The target is MMP0557, a UPF0146 family protein from the Methanococcales. Our site on it is made mostly of loops, with some helical residues, and mixes hydrophobic side chains with charged ones.

Here is the target: MDTVFKYIDENYQNLKNNGLKIAELGIGFYFNNAKKLKDSGFDVIVIDINKNAVLDAKDNGLNAFYDDLFEPNFEIYKNVGLIYSFRPPRDLQPFILKIAKKLNCDLIIKALSGEEPIEELKLVNYQGKPIYVWKRD

And here is our starting design, an 82-residue helical minibinder: QFEELIQKFFDLFEKMLEKALKAIKGGGDKEEVKKEFAKNSYLLYKKLYYLARDEEERDKLREAYSEYAKEARKKLKEVKAQ

Computed backbone of the complex, before any changes:
């Protein structure tokens, strides 16, 4: 079972009760986490700057939007209560964190194996696997 | 071939890095130059990410980008206005 999905499913059920969405930033072509979250009853949106990635995500039944994470359009993130990203490039992570701070929501990053994420994130060992979390105030 | 794409990625990445380093040496705003470099290299990466044929090629691209970006961060941290 995928660590990101399982951690969110265990710890963020209150998003459902509060009518809040989950956003995956930089979906690319790996839809597994978003599909599992949607199938578990979360309201999920997915974001990429590549228009073909957005089209492919839509073809896979996901609520997908184009956005440039270096200059985000915050209208897309209305009612988002959690953001996560799966193997985002290290240099994108400060900008993902800025989005989390602006939204005042938690951030979860599954880092690329062997790459240290930005220092502001805290390591969580979830069932023997590392994920990195920034908690809102 | 994909290896040729990786080499072209590196060549363009290095040109962008050289431009960024030159801008900082010339007195440019270091944070804005680093942001512009990060965005432009990411846009190039995403174009190649879409062109990759399978996950093996995407993994190679991710690893290459990670390594190139690591060296670039080191150089950008150390560079000073002249």
């Amino acid at each position: 079972m995928d660590t990101v999905f399982k951690y969110i499913d265990e710890n963020y059920q209150n998003l459902k009760n509060n009518g809040l969405k989950i956003a995956e930033l930089g979906i690319g072509f790996y839809f597994n986490n978003a599909k599992k979250l949607k199938d578990s009853g979360f309201d999920v949106i997915v974001i990429d700057i590549n228009k073909n990635a957005v089209l492919d995500a839509k073809d896979n039944g996901l609520n997908a939007f184009y956005d440039d994470l270096f200059e985000p359009n915050f209208e897309i993130y209305k009612n988002v209560g959690l953001i996560y990203s799966f193997r985002p490039p290290r240099d994108l992570q400060p900008f993902i964190l800025k989005i989390a701070k602006k939204l005042n929501c938690d951030l979860i990053i599954k880092a690329l194996s062997g790459e240290e994420p930005i220092e502001e994130l805290k390591l969580v060992n979830y069932q023997g696997k590392p994920i990195y979390v920034w908690k809102r105030d | 071939q994909f290896e040729e794409l990786i080499q072209k990625f590196f060549d363009l990445f290095e040109k962008m890095l050289e431009k960024a380093l030159k801008a900082i040496k010339g007195g440019g705003d270091k944070e804005e130059v680093k942001k512009e470099f990060a965005k432009n290299s990411y846009l190039l990466y995403k174009k190649l990410y879409y062109l990759a044929r399978d996950e093996e090629e995407r993994d190679k691209l991710r690893e290459a980008y990670s390594e190139y970006a690591k060296e670039a961060r080191k150089k950008l941290k150390e560079v000073k206005a002249q």

The binder's helix 2 lies against target F29, I49 and F70 and offers lysines to target D48 and D68. Its helix 3 runs past target R87, R90, D91 and E115. Every structure and outcome here is predicted, with no experiment behind it. Each variant is built on the best design so far, which we call the template.

## Variant 1: E63Q + Y65H

Applied to the starting design, E63Q + Y65H is predicted to favor binding. On helix 3, E63 has no lasting partner, whereas Q63 rests against target L112 and hydrogen-bonds to the backbone of target S113. H65 keeps the tyrosine's contact with target P89. Elsewhere, binder Y45 reaches that proline, and binder Y49 bonds to the backbone of target F29. The glutamine is a tempting explanation, but the mutations arrive together. Both go into the template.

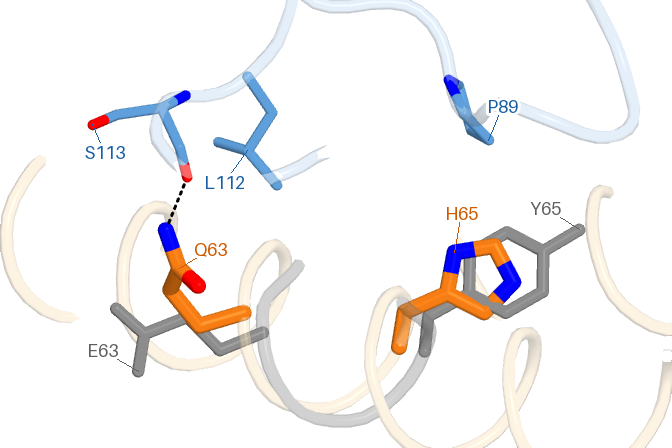
E63Q + Y65H beside target P89, L112 and S113, with old side chains gray, new ones orange and target residues blue. Only one of the repeated predictions is pictured each time, with dashes for its possible hydrogen bonds; the text follows the consensus of the predictions, so the two can differ.

## Variant 2: Y42M + Y50S

The computed consequence of Y42M + Y50S is roughly preserved binding. On helix 2, M42 still meets target F70 and P89 but trades L92 for D91. The small S50 gives up target F29 and N52. The binder shifts and forms backbone hydrogen bonds to target N50, which may compensate. We keep the template.

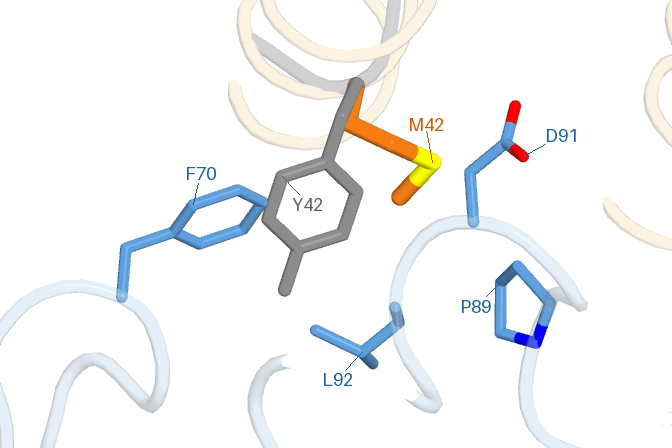
Y42M near target F70, P89, D91 and L92, with the old binder overlaid on the new pose.

## Variant 3: K35S + D59S

Judged against the template, K35S + D59S has a looser predicted hold. Two salt bridges go: binder K35 to target E71, and binder D59 to target R87. S35 also only grazes target F70 and F95, where the lysine's long stem lies. Serine probably lacks the reach and charge, though we cannot say which position matters more.

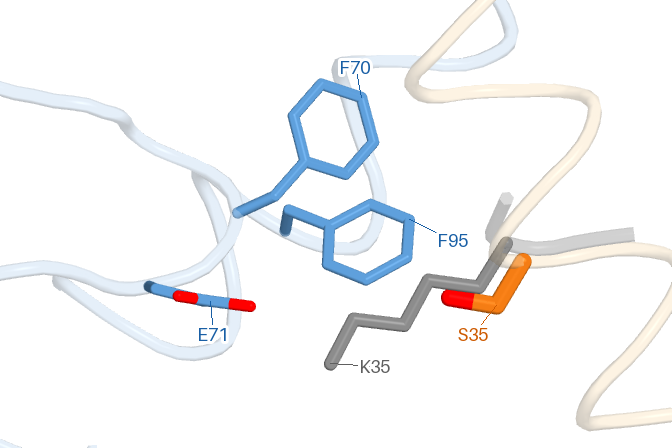
K35S beside target F70, E71 and F95.

## Variant 4: Y49K + R73K

After Y49K + R73K, modelled binding moves sharply downward. In the template, Y49 lies against target G28 and F29, and R73 pairs with target D91. The variant cannot be placed reliably, so there are no new contacts to explain the loss.

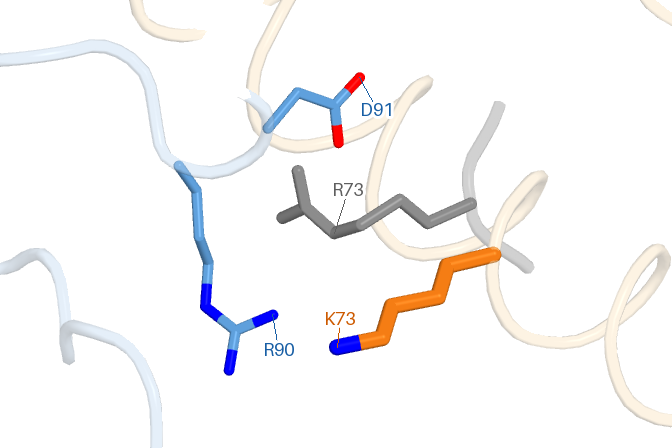
R73K beside target R90 and D91.

## Variant 5: Y42A

Engineered into the template, Y42A roughly preserves predicted binding. The tyrosine sits among target F70, P89 and L92, while alanine touches F70 and D91 in a shifted pose. Binder S41 now hydrogen-bonds to target D91, and binder L43 reaches target F70, so neighbors seem to cover for the missing ring. The template stays.

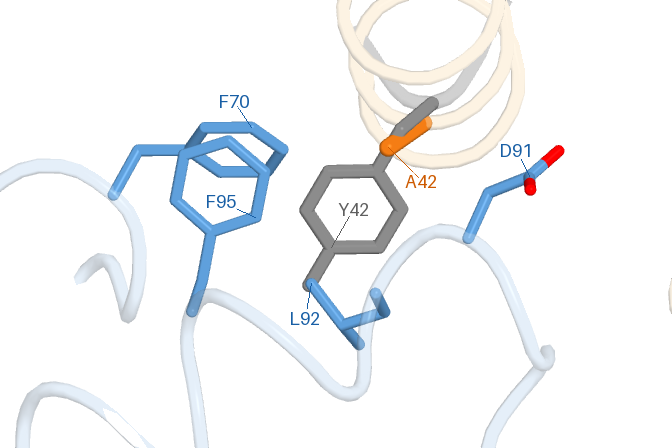
Y42A near target F70, D91, L92 and F95, with the old binder overlaid on the new pose.

## Variant 6: K35M + K39L + S66K

Modelling K35M + K39L + S66K suggests much poorer binding. The hydrophobic replacements cannot keep the lysines' salt bridges to target E71 and D68, and M35 loses steady contact altogether. K66 swaps a hydrogen bond with target E115 for one with the backbone of target S113. The pose shifts, perhaps because helix 2 has lost charged anchors.

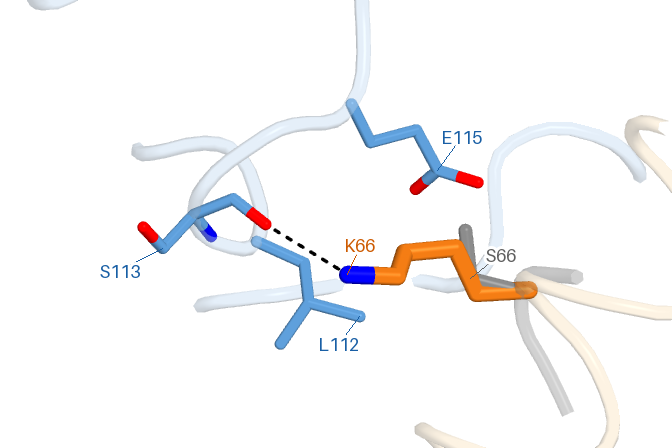
S66K beside target L112, S113 and E115.

## Variant 7: R62E

Applied to the template, R62E disfavors predicted binding. Binder R62 sits close to a like charge, target R87, and glutamate turns that into a salt bridge while still touching target L112. Yet binder Y49 loses its contact with target G28 and its bond to target F29. The local chemistry looks improved and does not explain the result.

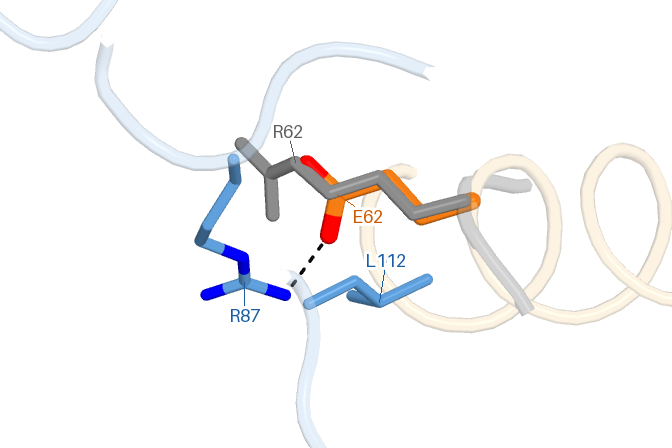
R62E beside target R87 and L112.

## Variant 8: L43Y + R73E

The expected consequence of L43Y + R73E is weakened binding. Y43 keeps target I49 and hydrogen-bonds to target D68, but binder K39 switches its salt bridge from that aspartate to target E71. On helix 3, E73 pairs with target R90 in place of D91. The new pairings apparently do not repay the old.

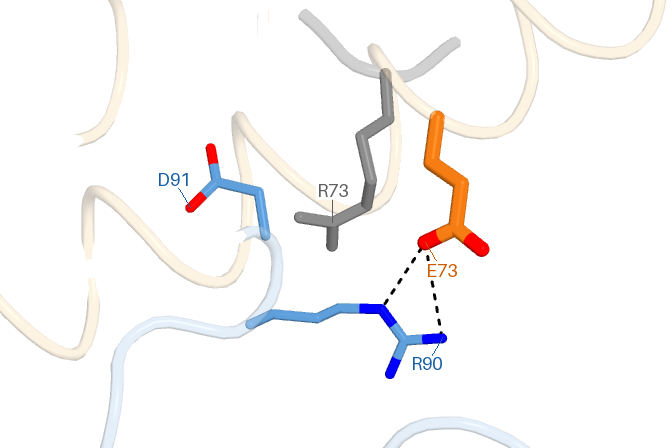
R73E beside target R90 and D91.

## Variant 9: S66E

Judged against the template, S66E has a far looser modelled hold. Serine hydrogen-bonds to target E115, whereas glutamate puts a negative charge against it, and binder Q63 comes away from target L112. With only one mutation here, repulsion is a likely cause.

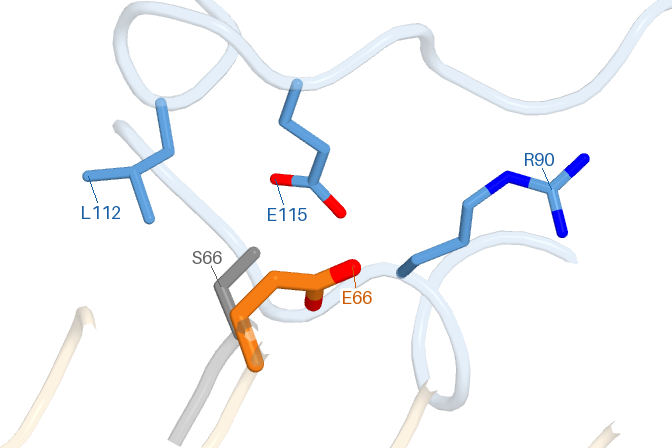
S66E beside target R90, L112 and E115.

## Variant 10: K39N

After K39N, predicted binding moves downward. Asparagine keeps target F70 but loses the salt bridge to target D68. The binder shifts, its K46 takes over that aspartate, and its K35 and A38 lose target F95 and F70 respectively. This suggests that K39 helps hold helix 2 in register.

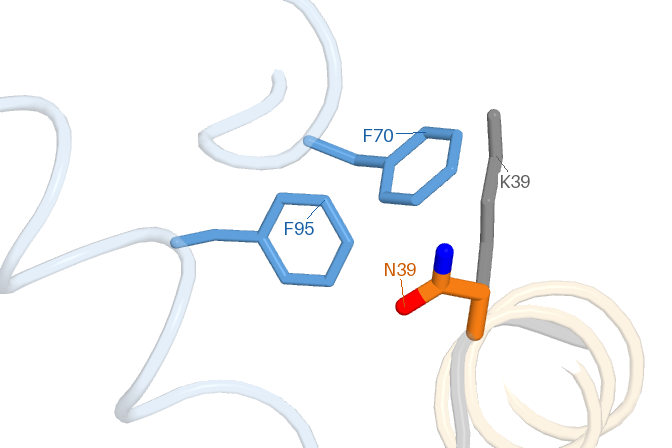
K39N near target F70 and F95, with the old binder overlaid on the new pose.

## Variant 11: L43R + K46A + R58E

Engineered into the template, L43R + K46A + R58E greatly loosens computed binding. R43 gives up the leucine's contact with target I49, and A46 cannot pair with target D48. E58 stays against target F29 and adds a hydrogen bond to its backbone, but the pose moves. The helix 2 losses plausibly dominate, though no mutation is isolated.

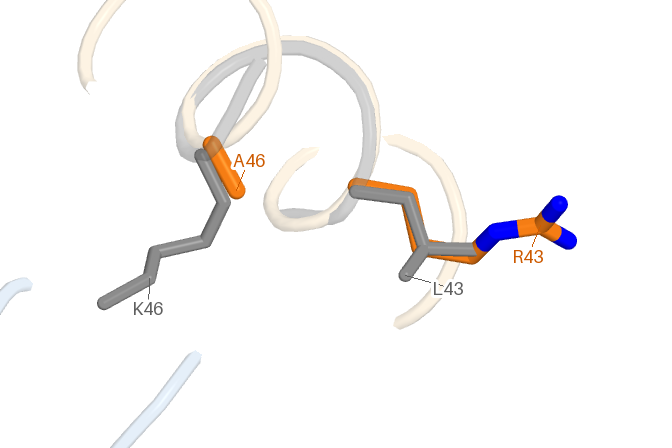
K46A + L43R, with the old binder overlaid on the new pose and no target residue near enough to draw.

## Variant 12: R73L

Modelling R73L suggests much poorer binding. Leucine still touches target R90, with no charge to repel it, but forfeits the salt bridge to target D91. Binder Q63 also loses its bond to target S113, as in the variant containing R73E. Arginine seems worth having despite its positive neighbor.

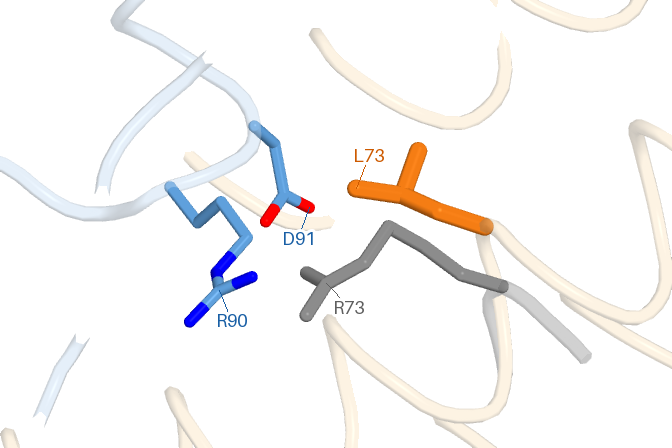
R73L beside target R90 and D91.

## Variant 13: K35Q + K46S

Applied to the template, K35Q + K46S is expected to disfavor binding. Q35 retains target F95 but loses F70 and E71. S46 only brushes target I49 and N50, with no bridge to target D48. Again, removing helix 2 lysines from their acidic partners appears costly.

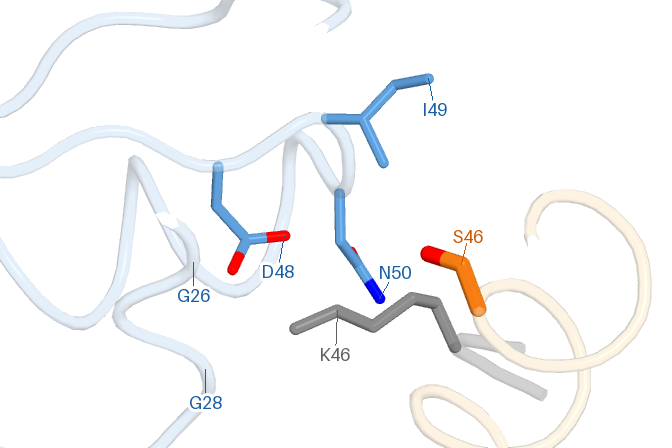
K46S beside target G26, G28, D48, I49 and N50.

## Variant 14: Q1M + K47N + Y49A

The predicted consequence of Q1M + K47N + Y49A is strengthened binding. Position 1 has no stable contact before or after. N47 hydrogen-bonds to target N50, where K47 had no partner. A49 surrenders most of the tyrosine's contact with target G28 and F29, yet binder K46 now bonds to the backbone of target G26 and settles against target D48. Less bulk may let the helix seat better, but we cannot divide the credit. All three mutations join the template.

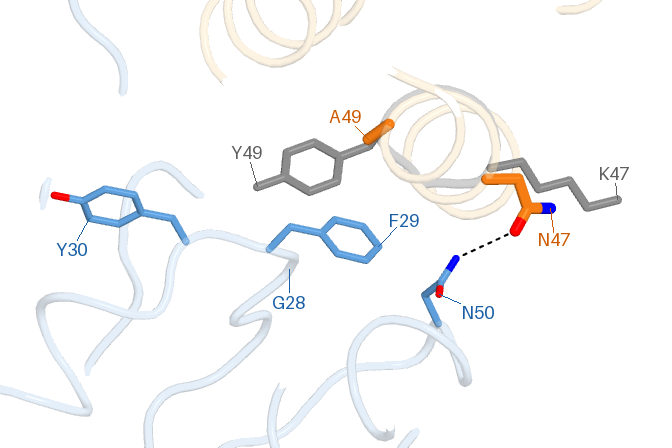
Y49A + K47N beside target G28, F29, Y30 and N50.

## Variant 15: K46R + R58A + A69F

Judged against this new template, K46R + R58A + A69F has a far looser predicted hold, and no trustworthy pose emerges. In the template, K46 engages target G26, D48 and N50, R58 leans on target F29, and A69 skims target D91. Added bulk or lost packing could be responsible, but we cannot tell.

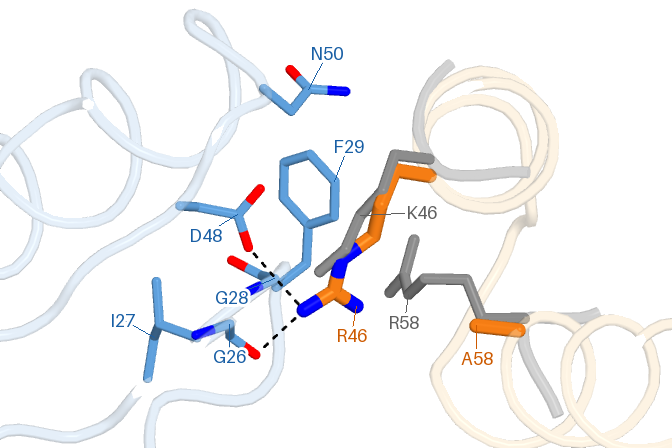
K46R + R58A beside target G26, I27, G28, F29, D48 and N50.

## Variant 16: K35E + K39I + S66Q

After K35E + K39I + S66Q, computed binding moves steeply downward. This replaces both lysines around target F70, including the partner of target D68, and the serine bonded to target E115. The binder's placement is uncertain, but the loss echoes variant 6, which alters the same positions.

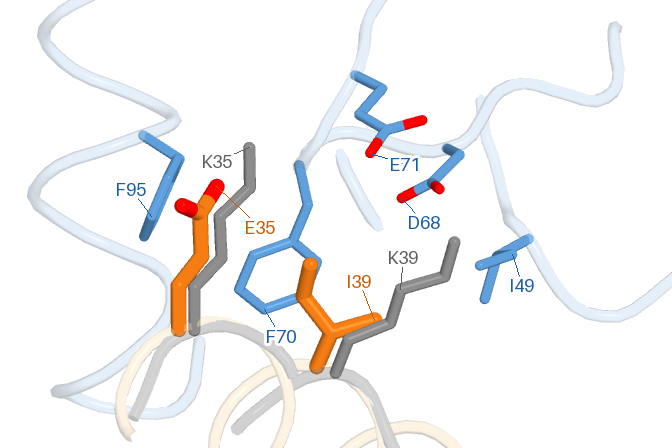
K39I + K35E near target I49, D68, F70, E71 and F95, with the variant overlaid on the earlier design's pose.

## Variant 17: A38I

Engineered into the template, A38I leaves predicted binding about the same. Isoleucine keeps the alanine's contact with target F70 and extends to target D91, but binder Y42 loses that phenylalanine. It looks like an even trade, and we keep alanine.

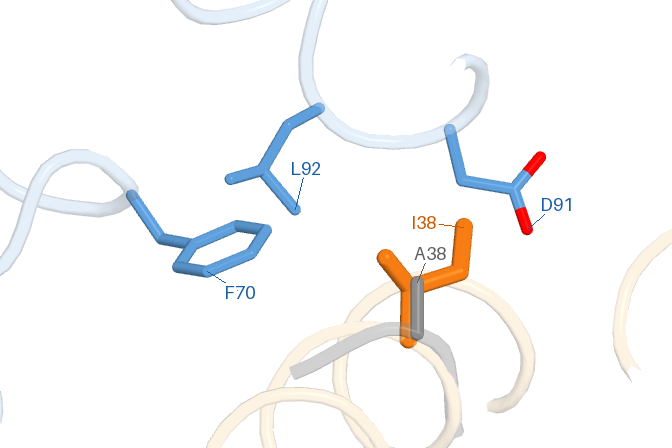
A38I beside target F70, D91 and L92.

## Variant 18: K39V + R62T

Modelling K39V + R62T suggests much poorer binding. In the template, K39 pairs with target D68, and R62 lies along target R87 and L112. Both replacements are short, uncharged and beta-branched, a shape helices tend to disfavor. Without a dependable pose, that explanation remains a guess.

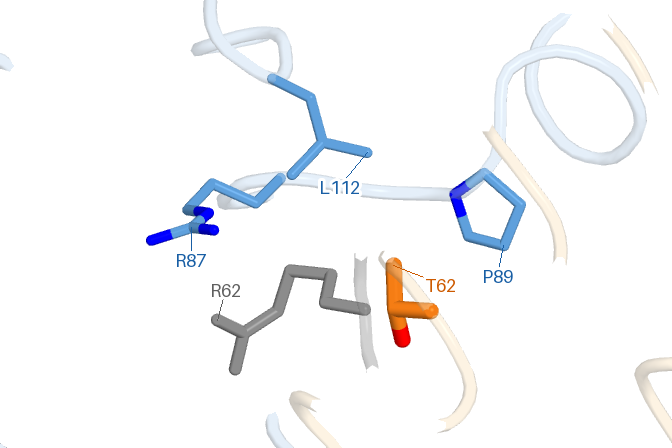
R62T beside target R87, P89 and L112.

## Variant 19: Y45R

Applied to the template, Y45R is predicted to favor binding. On helix 2, Y45 by now has no lasting contact, and arginine only grazes target P89. Binder A49 settles onto target F29, while binder K46 loses its backbone bond to target N50. These small changes do not clearly explain the gain. We carry R45 forward.

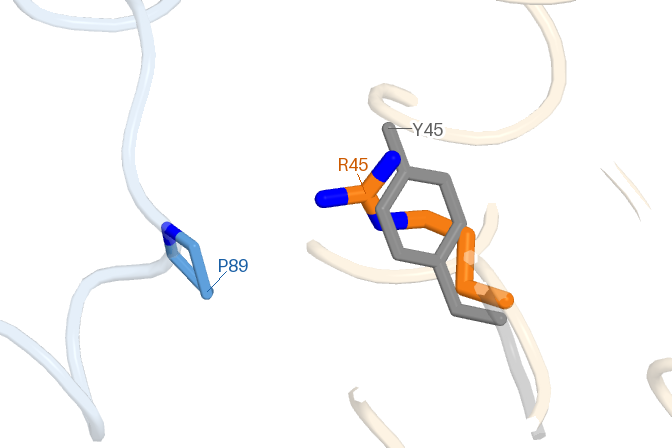
Y45R beside target P89.

## What the target asks for

That variant is our best design, with far better predicted binding than the start. It carries Q1M + Y45R + K47N + Y49A + E63Q + Y65H.

Here is its sequence: MFEELIQKFFDLFEKMLEKALKAIKGGGDKEEVKKEFAKNSYLLRKNLAYLARDEEERDKLRQAHSEYAKEARKKLKEVKAQ

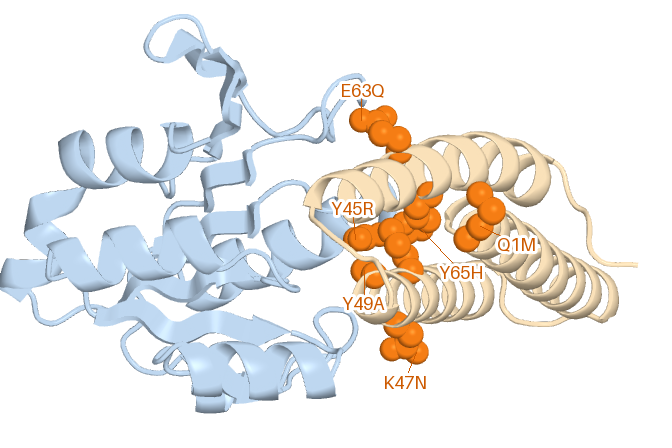
The whole final complex, with the target pale blue, the binder pale orange and side chains that differ from the start as orange spheres.

On helix 2, the predictions favor lysines at 35, 39 and 46, facing target E71, D68 and D48. Around them, binder A38, Y42, L43 and Y50 cover hydrophobic surface, with some latitude at 38, 42 and 50. Arginine is favored at 45, as is a hydrogen-bonding asparagine at 47 together with a small residue at 49.

On helix 3, they favor neutral hydrogen-bonding side chains: glutamine at 63 for target S113, introduced alongside binder H65, and serine at 66 for target E115. The best design keeps aspartate at 59 for target R87, and arginine is preferred at 62 and 73 despite nearby positive charges.

The predictions argue against an acid at 66, against stripping the helix 2 lysines, and against giving up the salt bridge to target D91. They also caution against reversing a charge just because one pair looks unfavorable, since contacts elsewhere can change with it.